Scientist: The starting design is an antibody Fv against a dinitrogenase iron-molybdenum cofactor biosynthesis domain-containing protein from Eubacteriales.

Target sequence: MRIAVPSHNGDIYKSCANSRQFMIFEVEDERVVSIEKRYSFIKKPEAVADLLYEYNVSVLICNDIGSRTRKAIRDHHIELIPGVIGEVNDAVIRYLSGERIGVPEYMYTCFNDEN

Starting design: VH: EVQLQESGPSLVKPSQTLSLTCSVTGDSVTKRSWSWIRKFPGNKLEYMGYISKSGSTYYHPSLKSRISITRDTSKNQYYLQLNSVTTEDTATYYCARSQLDYWGQGTSVTVSS VL: DIVLTQSPATLSVTPGDSVSLSCRASQSVMLFLHWYQQKSHESPRLLIKYAKRLESGIPSRFSGSGSGTDFTLSINSVETEDFGMYFCQQDLGYNLTFGGGTKLEIK

This is the structural model for those sequences.
Amino acid sequence: MRIAVPSHNGDIYKSCANSRQFMIFEVEDERVVSIEKRYSFIKKPEAVADLLYEYNVSVLICNDIGSRTRKAIRDHHIELIPGVIGEVNDAVIRYLSGERIGVPEYMYTCFNDEN
Amino acid sequence: EVQLQESGPSLVKPSQTLSLTCSVTGDSVTKRSWSWIRKFPGNKLEYMGYISKSGSTYYHPSLKSRISITRDTSKNQYYLQLNSVTTEDTATYYCARSQLDYWGQGTSVTVSS
Amino acid sequence: DIVLTQSPATLSVTPGDSVSLSCRASQSVMLFLHWYQQKSHESPRLLIKYAKRLESGIPSRFSGSGSGTDFTLSINSVETEDFGMYFCQQDLGYNLTFGGGTKLEIK
Repeated sequence: MRIAVPSHNGDIYKSCANSRQFMIFEVEDERVVSIEKRYSFIKKPEAVADLLYEYNVSVLICNDIGSRTRKAIRDHHIELIPGVIGEVNDAVIRYLSGERIGVPEYMYTCFNDEN
Repeated sequence: EVQLQESGPSLVKPSQTLSLTCSVTGDSVTKRSWSWIRKFPGNKLEYMGYISKSGSTYYHPSLKSRISITRDTSKNQYYLQLNSVTTEDTATYYCARSQLDYWGQGTSVTVSS
Repeated sequence: DIVLTQSPATLSVTPGDSVSLSCRASQSVMLFLHWYQQKSHESPRLLIKYAKRLESGIPSRFSGSGSGTDFTLSINSVETEDFGMYFCQQDLGYNLTFGGGTKLEIK
């Protein structure tokens, strides 16, 4: 399976739809087997979901996410974990260990509700 | 508490097959991935491979032609089979949980005529 | 294969000294580097996961640092029970590898 995290300099980027970079973690048997960076040049918030679908992403860990992007992520059957802050690698490690992460209310703190 | 215990022969002749058993208590062989590691004389550790919770296996490329890792879910055990051994296979063998956080006590195996 | 080179091979110290053990990877392993202690006639014991995360039950005098290719295990004020072998191990990808070890011994 693949986990995507919008990233900047190894930290989770504050806005999923505005992120220029995603770190993609390939996970097999609960272990990270590869990590790659993918760059995003998309203009529409909902196109993030199409991009992640093309990368075979099944889980998105992020901080803020707007209603358009959230809907598009759900329509692609990608698991969404919003409201996560801090280092990208740390968040992925906590997720894989079974730790409950994220804050559902962070879906409503985005100032760009259309994003 | 998770506990692992290796069992098997301490002496094996060259060209024979080494067979070891790991008995697991406090966890399930179908809910985790389980590994075999060995330590050679001179303190060199080698990761040998694992069996995943789905039953898929990974083997170190240098061993791939001679190694087999299997399990018996009814006994909560998993096994190492190493074919065509030589004196260079003399080592202490450990079973361990996949993240290498729990290890067995180790079993010393000598390959000698 | 990702080669882990540990230095020094042997470190002789007096109890109470503070020490640092080095592990260098032949290519980046990011944070997927772990530290183990092994005393004579014992199995390896996990000390630190993911470069810096102290395992439950390990004394706070142990700490880890580094990322990418250069990693350090530090022991602040060595105690008599700390003497033994120390190994680093990486698990980025399928091919898990161990370092050659550092022996910590009494001076």

How does it sit?

Colleague: Every structure and binding effect here is computed, not measured. Numbering is sequential along each chain; residues marked VH or VL are the antibody's, and unmarked ones are the target's.

VH Tyr50 hydrogen-bonds to Asp29 and VH Lys53 pairs with Glu30, both in a loop. Along the adjoining strands, VL Gly93 makes backbone hydrogen bonds with Arg31 and Val32, VL Tyr94 meets Glu28 and Val33, and VL Met30, Phe32 and Leu92 gather around Ile35. On a helix, VL Leu31 touches Asn89, VL Tyr50 rests against Ile93, and VL Arg53 pairs with Asp90.

Scientist: What does VL G93Y do?

Colleague: It is predicted to be deleterious, and the complex can no longer be modelled reliably. Glycine lies backbone to backbone with Val32, probably leaving little room for a ring.

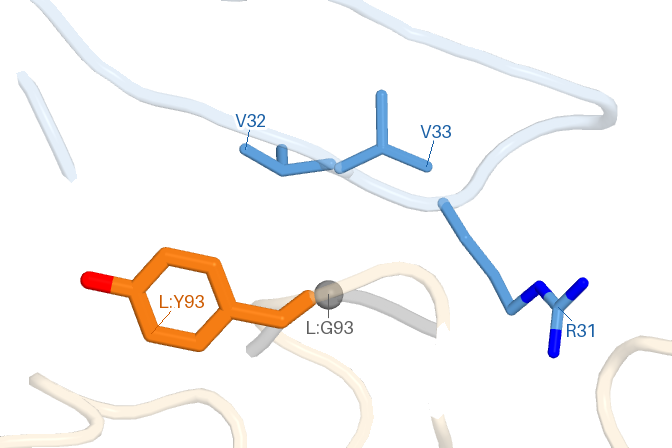
VL G93Y beside Arg31, Val32 and Val33, with the old side chain gray, the new one orange and target residues blue. These views use one predicted model apiece and draw its polar contacts as dashes; the text counts only contacts that most of the models share.

Scientist: And VH S98N, in CDR-H3?

Colleague: Predicted binding is improved, making this the baseline. Serine had no consistent contact, while the longer asparagine just reaches Asp29 and Arg31. VL Leu96 also settles against Arg31, which loses its bond to VL Gly93. The gain may come from this rearrangement.

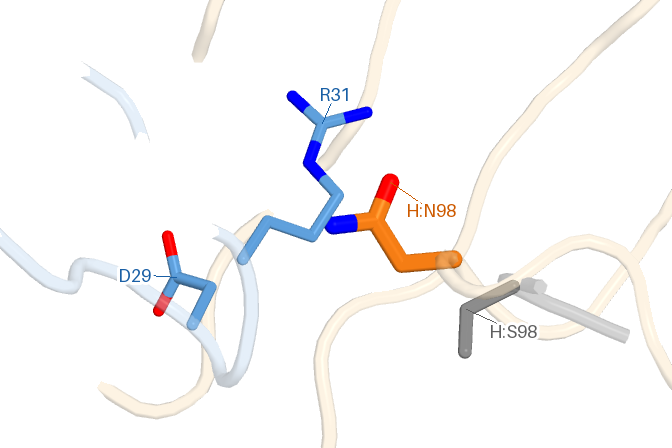
VH S98N with Asp29 and Arg31.

Scientist: How about VH S52T + VL M30E?

Colleague: The pair is predicted to be neutral and is not kept. VH Thr52 gives up serine's contact with Asp29, while VL Glu30 stays against Ile35 and adds a hydrogen bond to Asn89. Those effects may cancel, or both may be small.

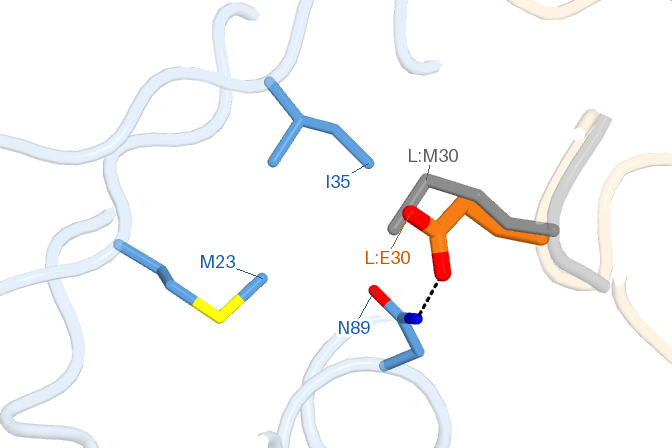
VL M30E with Met23, Ile35 and Asn89.

Scientist: What about VL M30Y?

Colleague: Predicted binding is greatly improved, and the baseline takes it. Methionine lay against Ile35; tyrosine spans Ile35 and Asn89. VL Leu31 also gains Asp90, and VL Leu92 gains Val32. A broad, rigid ring seems to fill the space between strand and helix better.

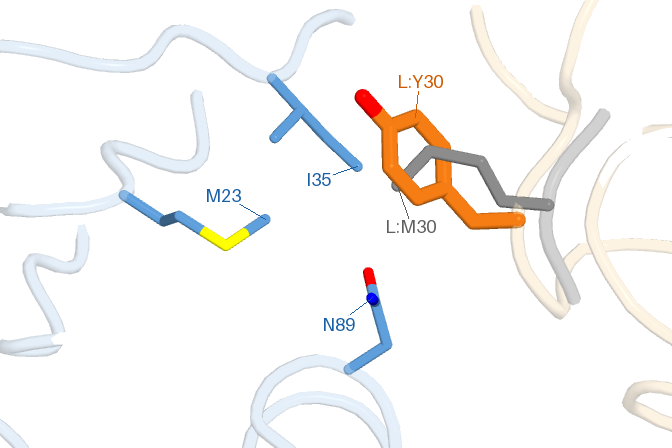
VL M30Y with Met23, Ile35 and Asn89.

Scientist: What happens with VH S52I + N98H?

Colleague: Predicted binding is reduced, so both are dropped. VH His98 keeps the hydrogen bond that asparagine makes to Arg31 in this baseline and leans against it too, but VH Ile52 only grazes Asp29. VH Tyr50 loses Asp29 and VL Leu96 loses Arg31. New hydrogen bonds from VH Ser33 and VL Asp91 apparently don't compensate, though neither substitution can be blamed alone.

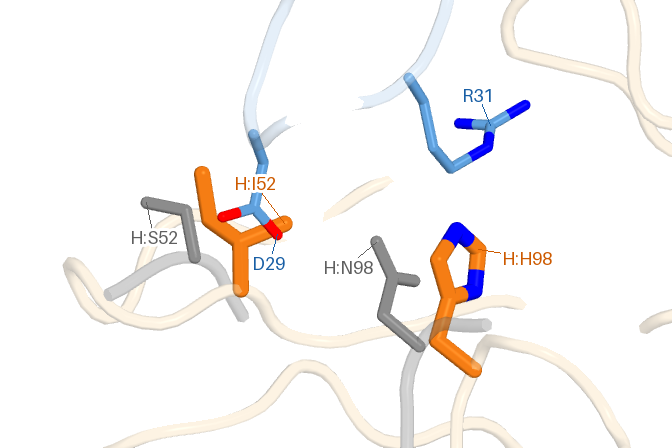
VH S52I + N98H with Asp29 and Arg31.

Scientist: And VL Y50S, in CDR-L2?

Colleague: That is predicted to be strongly deleterious. Serine still touches Ile93, so the contacts alone don't explain it. Presumably a small polar side chain covers that hydrophobic residue far less well than a ring.

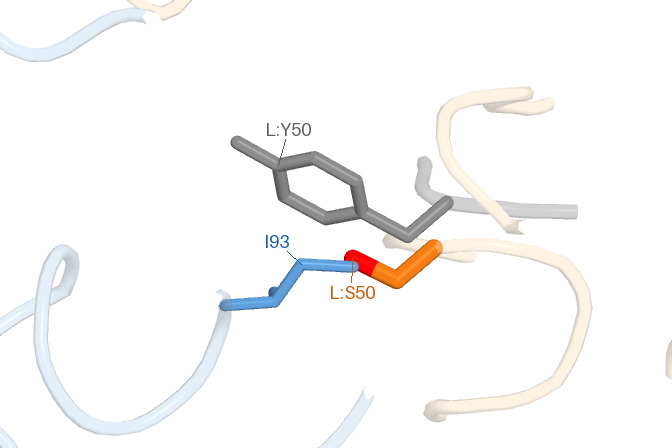
VL Y50S with Ile93.

Scientist: What does VH Y50D do?

Colleague: Predicted binding is sharply reduced. Tyrosine lay against Asp29 and hydrogen-bonded to it; aspartate forms a salt bridge with Arg31 instead. That probably cannot repay losing the ring and bringing negative charge near an acidic loop.

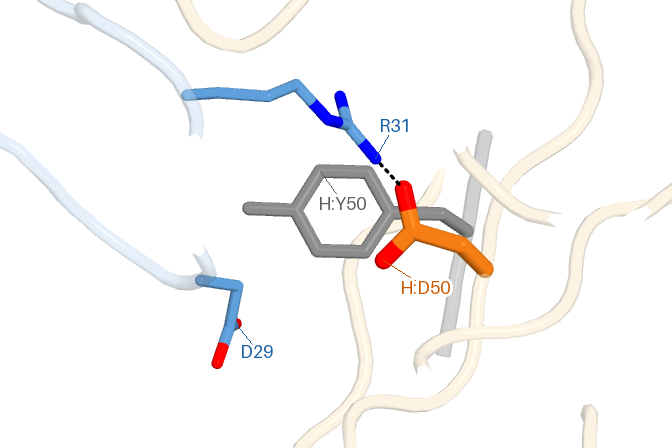
VH Y50D with Asp29 and Arg31.

Scientist: How does VL Y50R + Y94N fare?

Colleague: The combination is predicted to be highly deleterious, with no dependable binding arrangement. It removes the ring against Ile93 along with the ring against Glu28 and Val33, and their costs can't be separated.

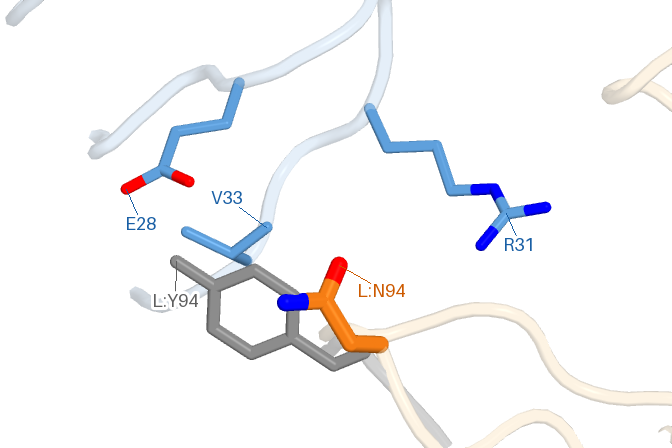
VL Y94N, laid onto the baseline's pose, with Glu28, Arg31 and Val33.

Scientist: And VL Y30Q + Y50V?

Colleague: Predicted binding is much reduced. VL Gln30 only brushes Ile35 and no longer reaches Asn89, while VL Val50 still meets Ile93. VL Leu31 loses Asp90 and Ile93, and VL Leu92 loses Val32. VH gains hydrogen bonds to Glu30, but these seem a poor exchange for close packing.

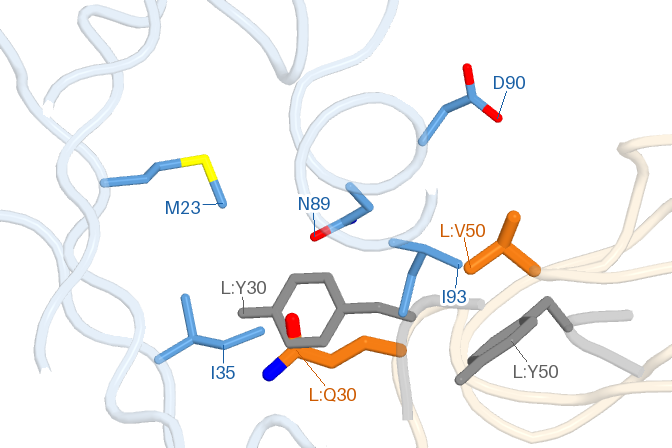
VL Y30Q + Y50V with Met23, Ile35, Asn89, Asp90 and Ile93.

Scientist: What about VH S52K?

Colleague: It leaves predicted binding unchanged, so serine stays. Lysine trades contact with Asp29 for a salt bridge to Glu28. Meanwhile VH Tyr50 loses Asp29 and VL Leu92 loses Val32, which may offset the new charge pair.

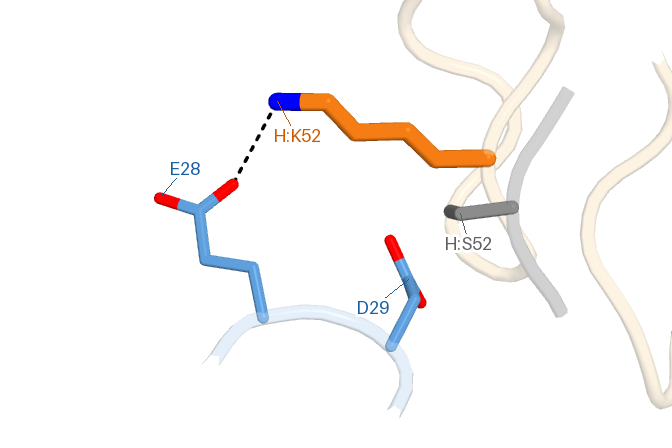
VH S52K with Glu28 and Asp29.

Scientist: What comes of VL R53T + L92V?

Colleague: Predicted binding is severely reduced, and the antibody's placement becomes uncertain. In the baseline, VL Arg53 pairs with Asp90, though close to the like-charged Arg94, and VL Leu92 lies against Val32 and Ile35. Shortening either could be responsible.

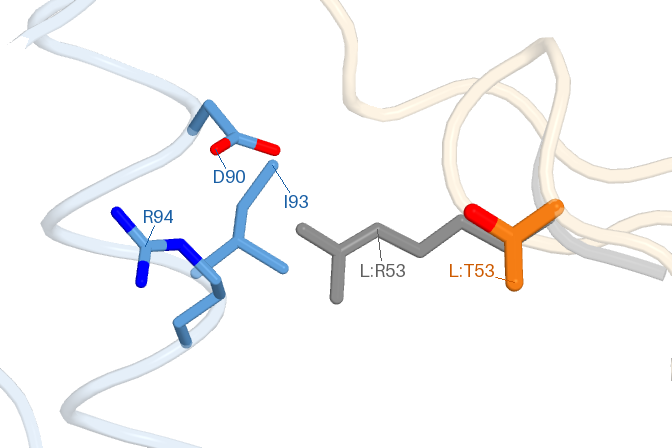
VL R53T with Asp90, Ile93 and Arg94.

Scientist: And VL L31V + R53W?

Colleague: Together they are predicted to be beneficial, and they enter the baseline. VL Val31 keeps Asn89 but gives up leucine's contacts with Asp90 and Ile93, and VL Tyr30 loses Asn89. VL Trp53 lies across Asp90, Ile93 and Arg94, while VL Lys52 takes up salt bridges with Glu87 and Asp90. Plausibly this preserves charge pairing and relieves repulsion from Arg94, but the credit belongs to the pair.

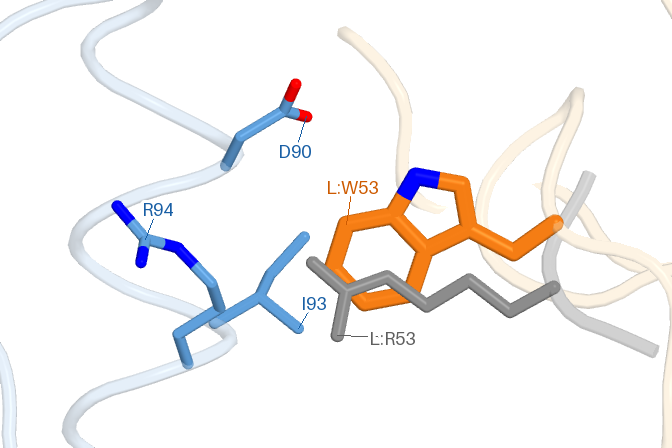
VL R53W with Asp90, Ile93 and Arg94.

Scientist: What does VH Q99R do?

Colleague: It is predicted to be neutral and is set aside. Glutamine skims Glu30, whereas arginine hydrogen-bonds to its backbone. Such a bond may gain little over bonding to water.

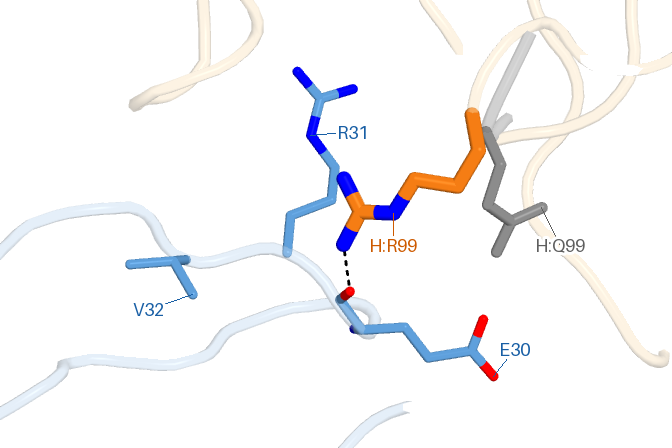
VH Q99R with Glu30, Arg31 and Val32.

Scientist: And VH Q99R + VL D91I?

Colleague: Predicted binding is again unchanged, and the baseline stands. VH Arg99 now bonds to the backbone of target Leu96, suggesting it has no fixed partner. VL Ile91, like the aspartate, only grazes Val32. VH Tyr47 and Asn98 gain hydrogen bonds to Arg31, while VH Lys53 loses packing against Glu30.

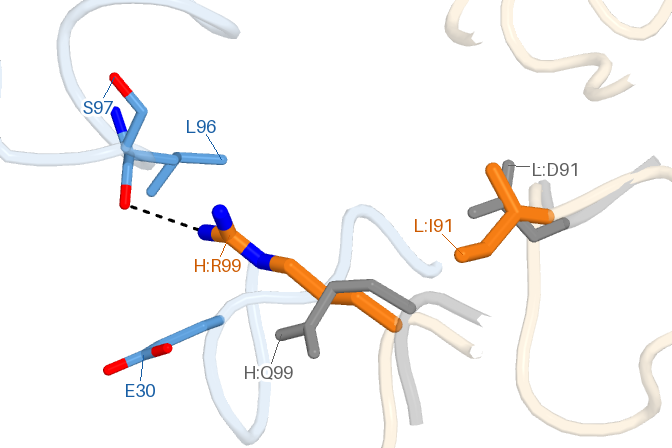
VH Q99R + VL D91I with target Glu30, Leu96 and Ser97.

Scientist: What about VL D91I + Y94R?

Colleague: Predicted binding is improved, and both are kept. VL Ile91 now rests against Arg31. VL Arg94 turns tyrosine's hydrogen bond with Glu28 into a salt bridge and retains Val33, though it loses a backbone bond to Arg31. VH Tyr50 shifts from Asp29 to Glu28, while VH Ser33 and Lys53 bond to Asp29. Arginine suits this spot, offering both charge and a long aliphatic stem, but no round isolates it.

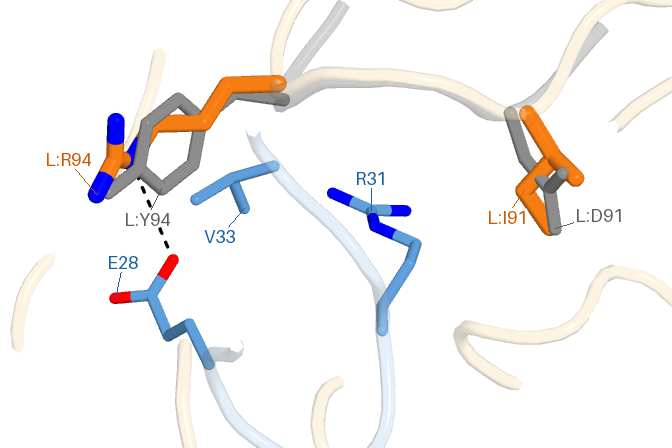
VL D91I + Y94R with Glu28, Arg31 and Val33.

Scientist: Which design comes out best?

Colleague: That last one, carrying VH S98N and VL M30Y + L31V + R53W + D91I + Y94R. Its interface is confidently modelled, and predicted binding is greatly improved over the start.

Final design: VH: EVQLQESGPSLVKPSQTLSLTCSVTGDSVTKRSWSWIRKFPGNKLEYMGYISKSGSTYYHPSLKSRISITRDTSKNQYYLQLNSVTTEDTATYYCARNQLDYWGQGTSVTVSS VL: DIVLTQSPATLSVTPGDSVSLSCRASQSVYVFLHWYQQKSHESPRLLIKYAKWLESGIPSRFSGSGSGTDFTLSINSVETEDFGMYFCQQILGRNLTFGGGTKLEIK

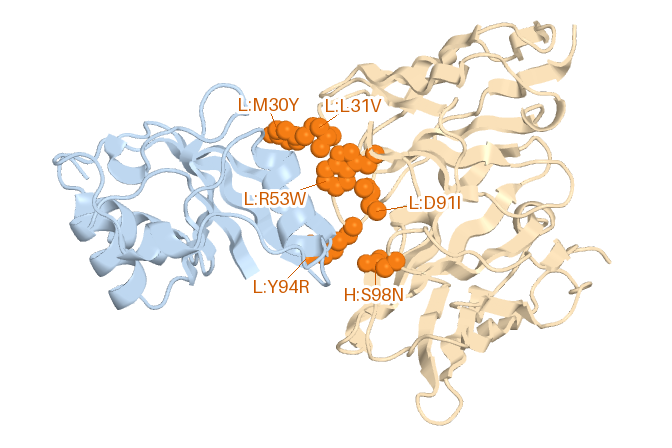
The whole final complex, with the target pale blue, the binder pale orange and side chains that differ from the start as orange spheres.

Scientist: So what does this target want from a binder?

Colleague: The predictions favor aromatic and aliphatic cover over the strand and helix: VL Tyr30 against Met23 and Ile35, VL Tyr50 against Ile93, and VL Phe32 and Leu92 around Val32 and Ile35. VL Gly93 preserves the backbone pairing with Val32. VL Val31 with Trp53 is also favored, although the tryptophan's contacts don't persist in the final model.

The acidic residues suit positive or hydrogen-bonding partners: VL Arg94 and VH Tyr50 for Glu28, VH Ser33 and Lys53 for Asp29 and Glu30, and VL Lys52 for Glu87 and Asp90. Arg31 is best surrounded by neutral side chains, here VH Asn98 and VL Ile91 and Leu96.

The predictions argue against bulk at VL 93, shrinking either Tyr50, and shortening VL 53 and 92 together. Extra positive charge at VH 52 or 99 brings no predicted gain, and a new polar bond is no reason to sacrifice packing.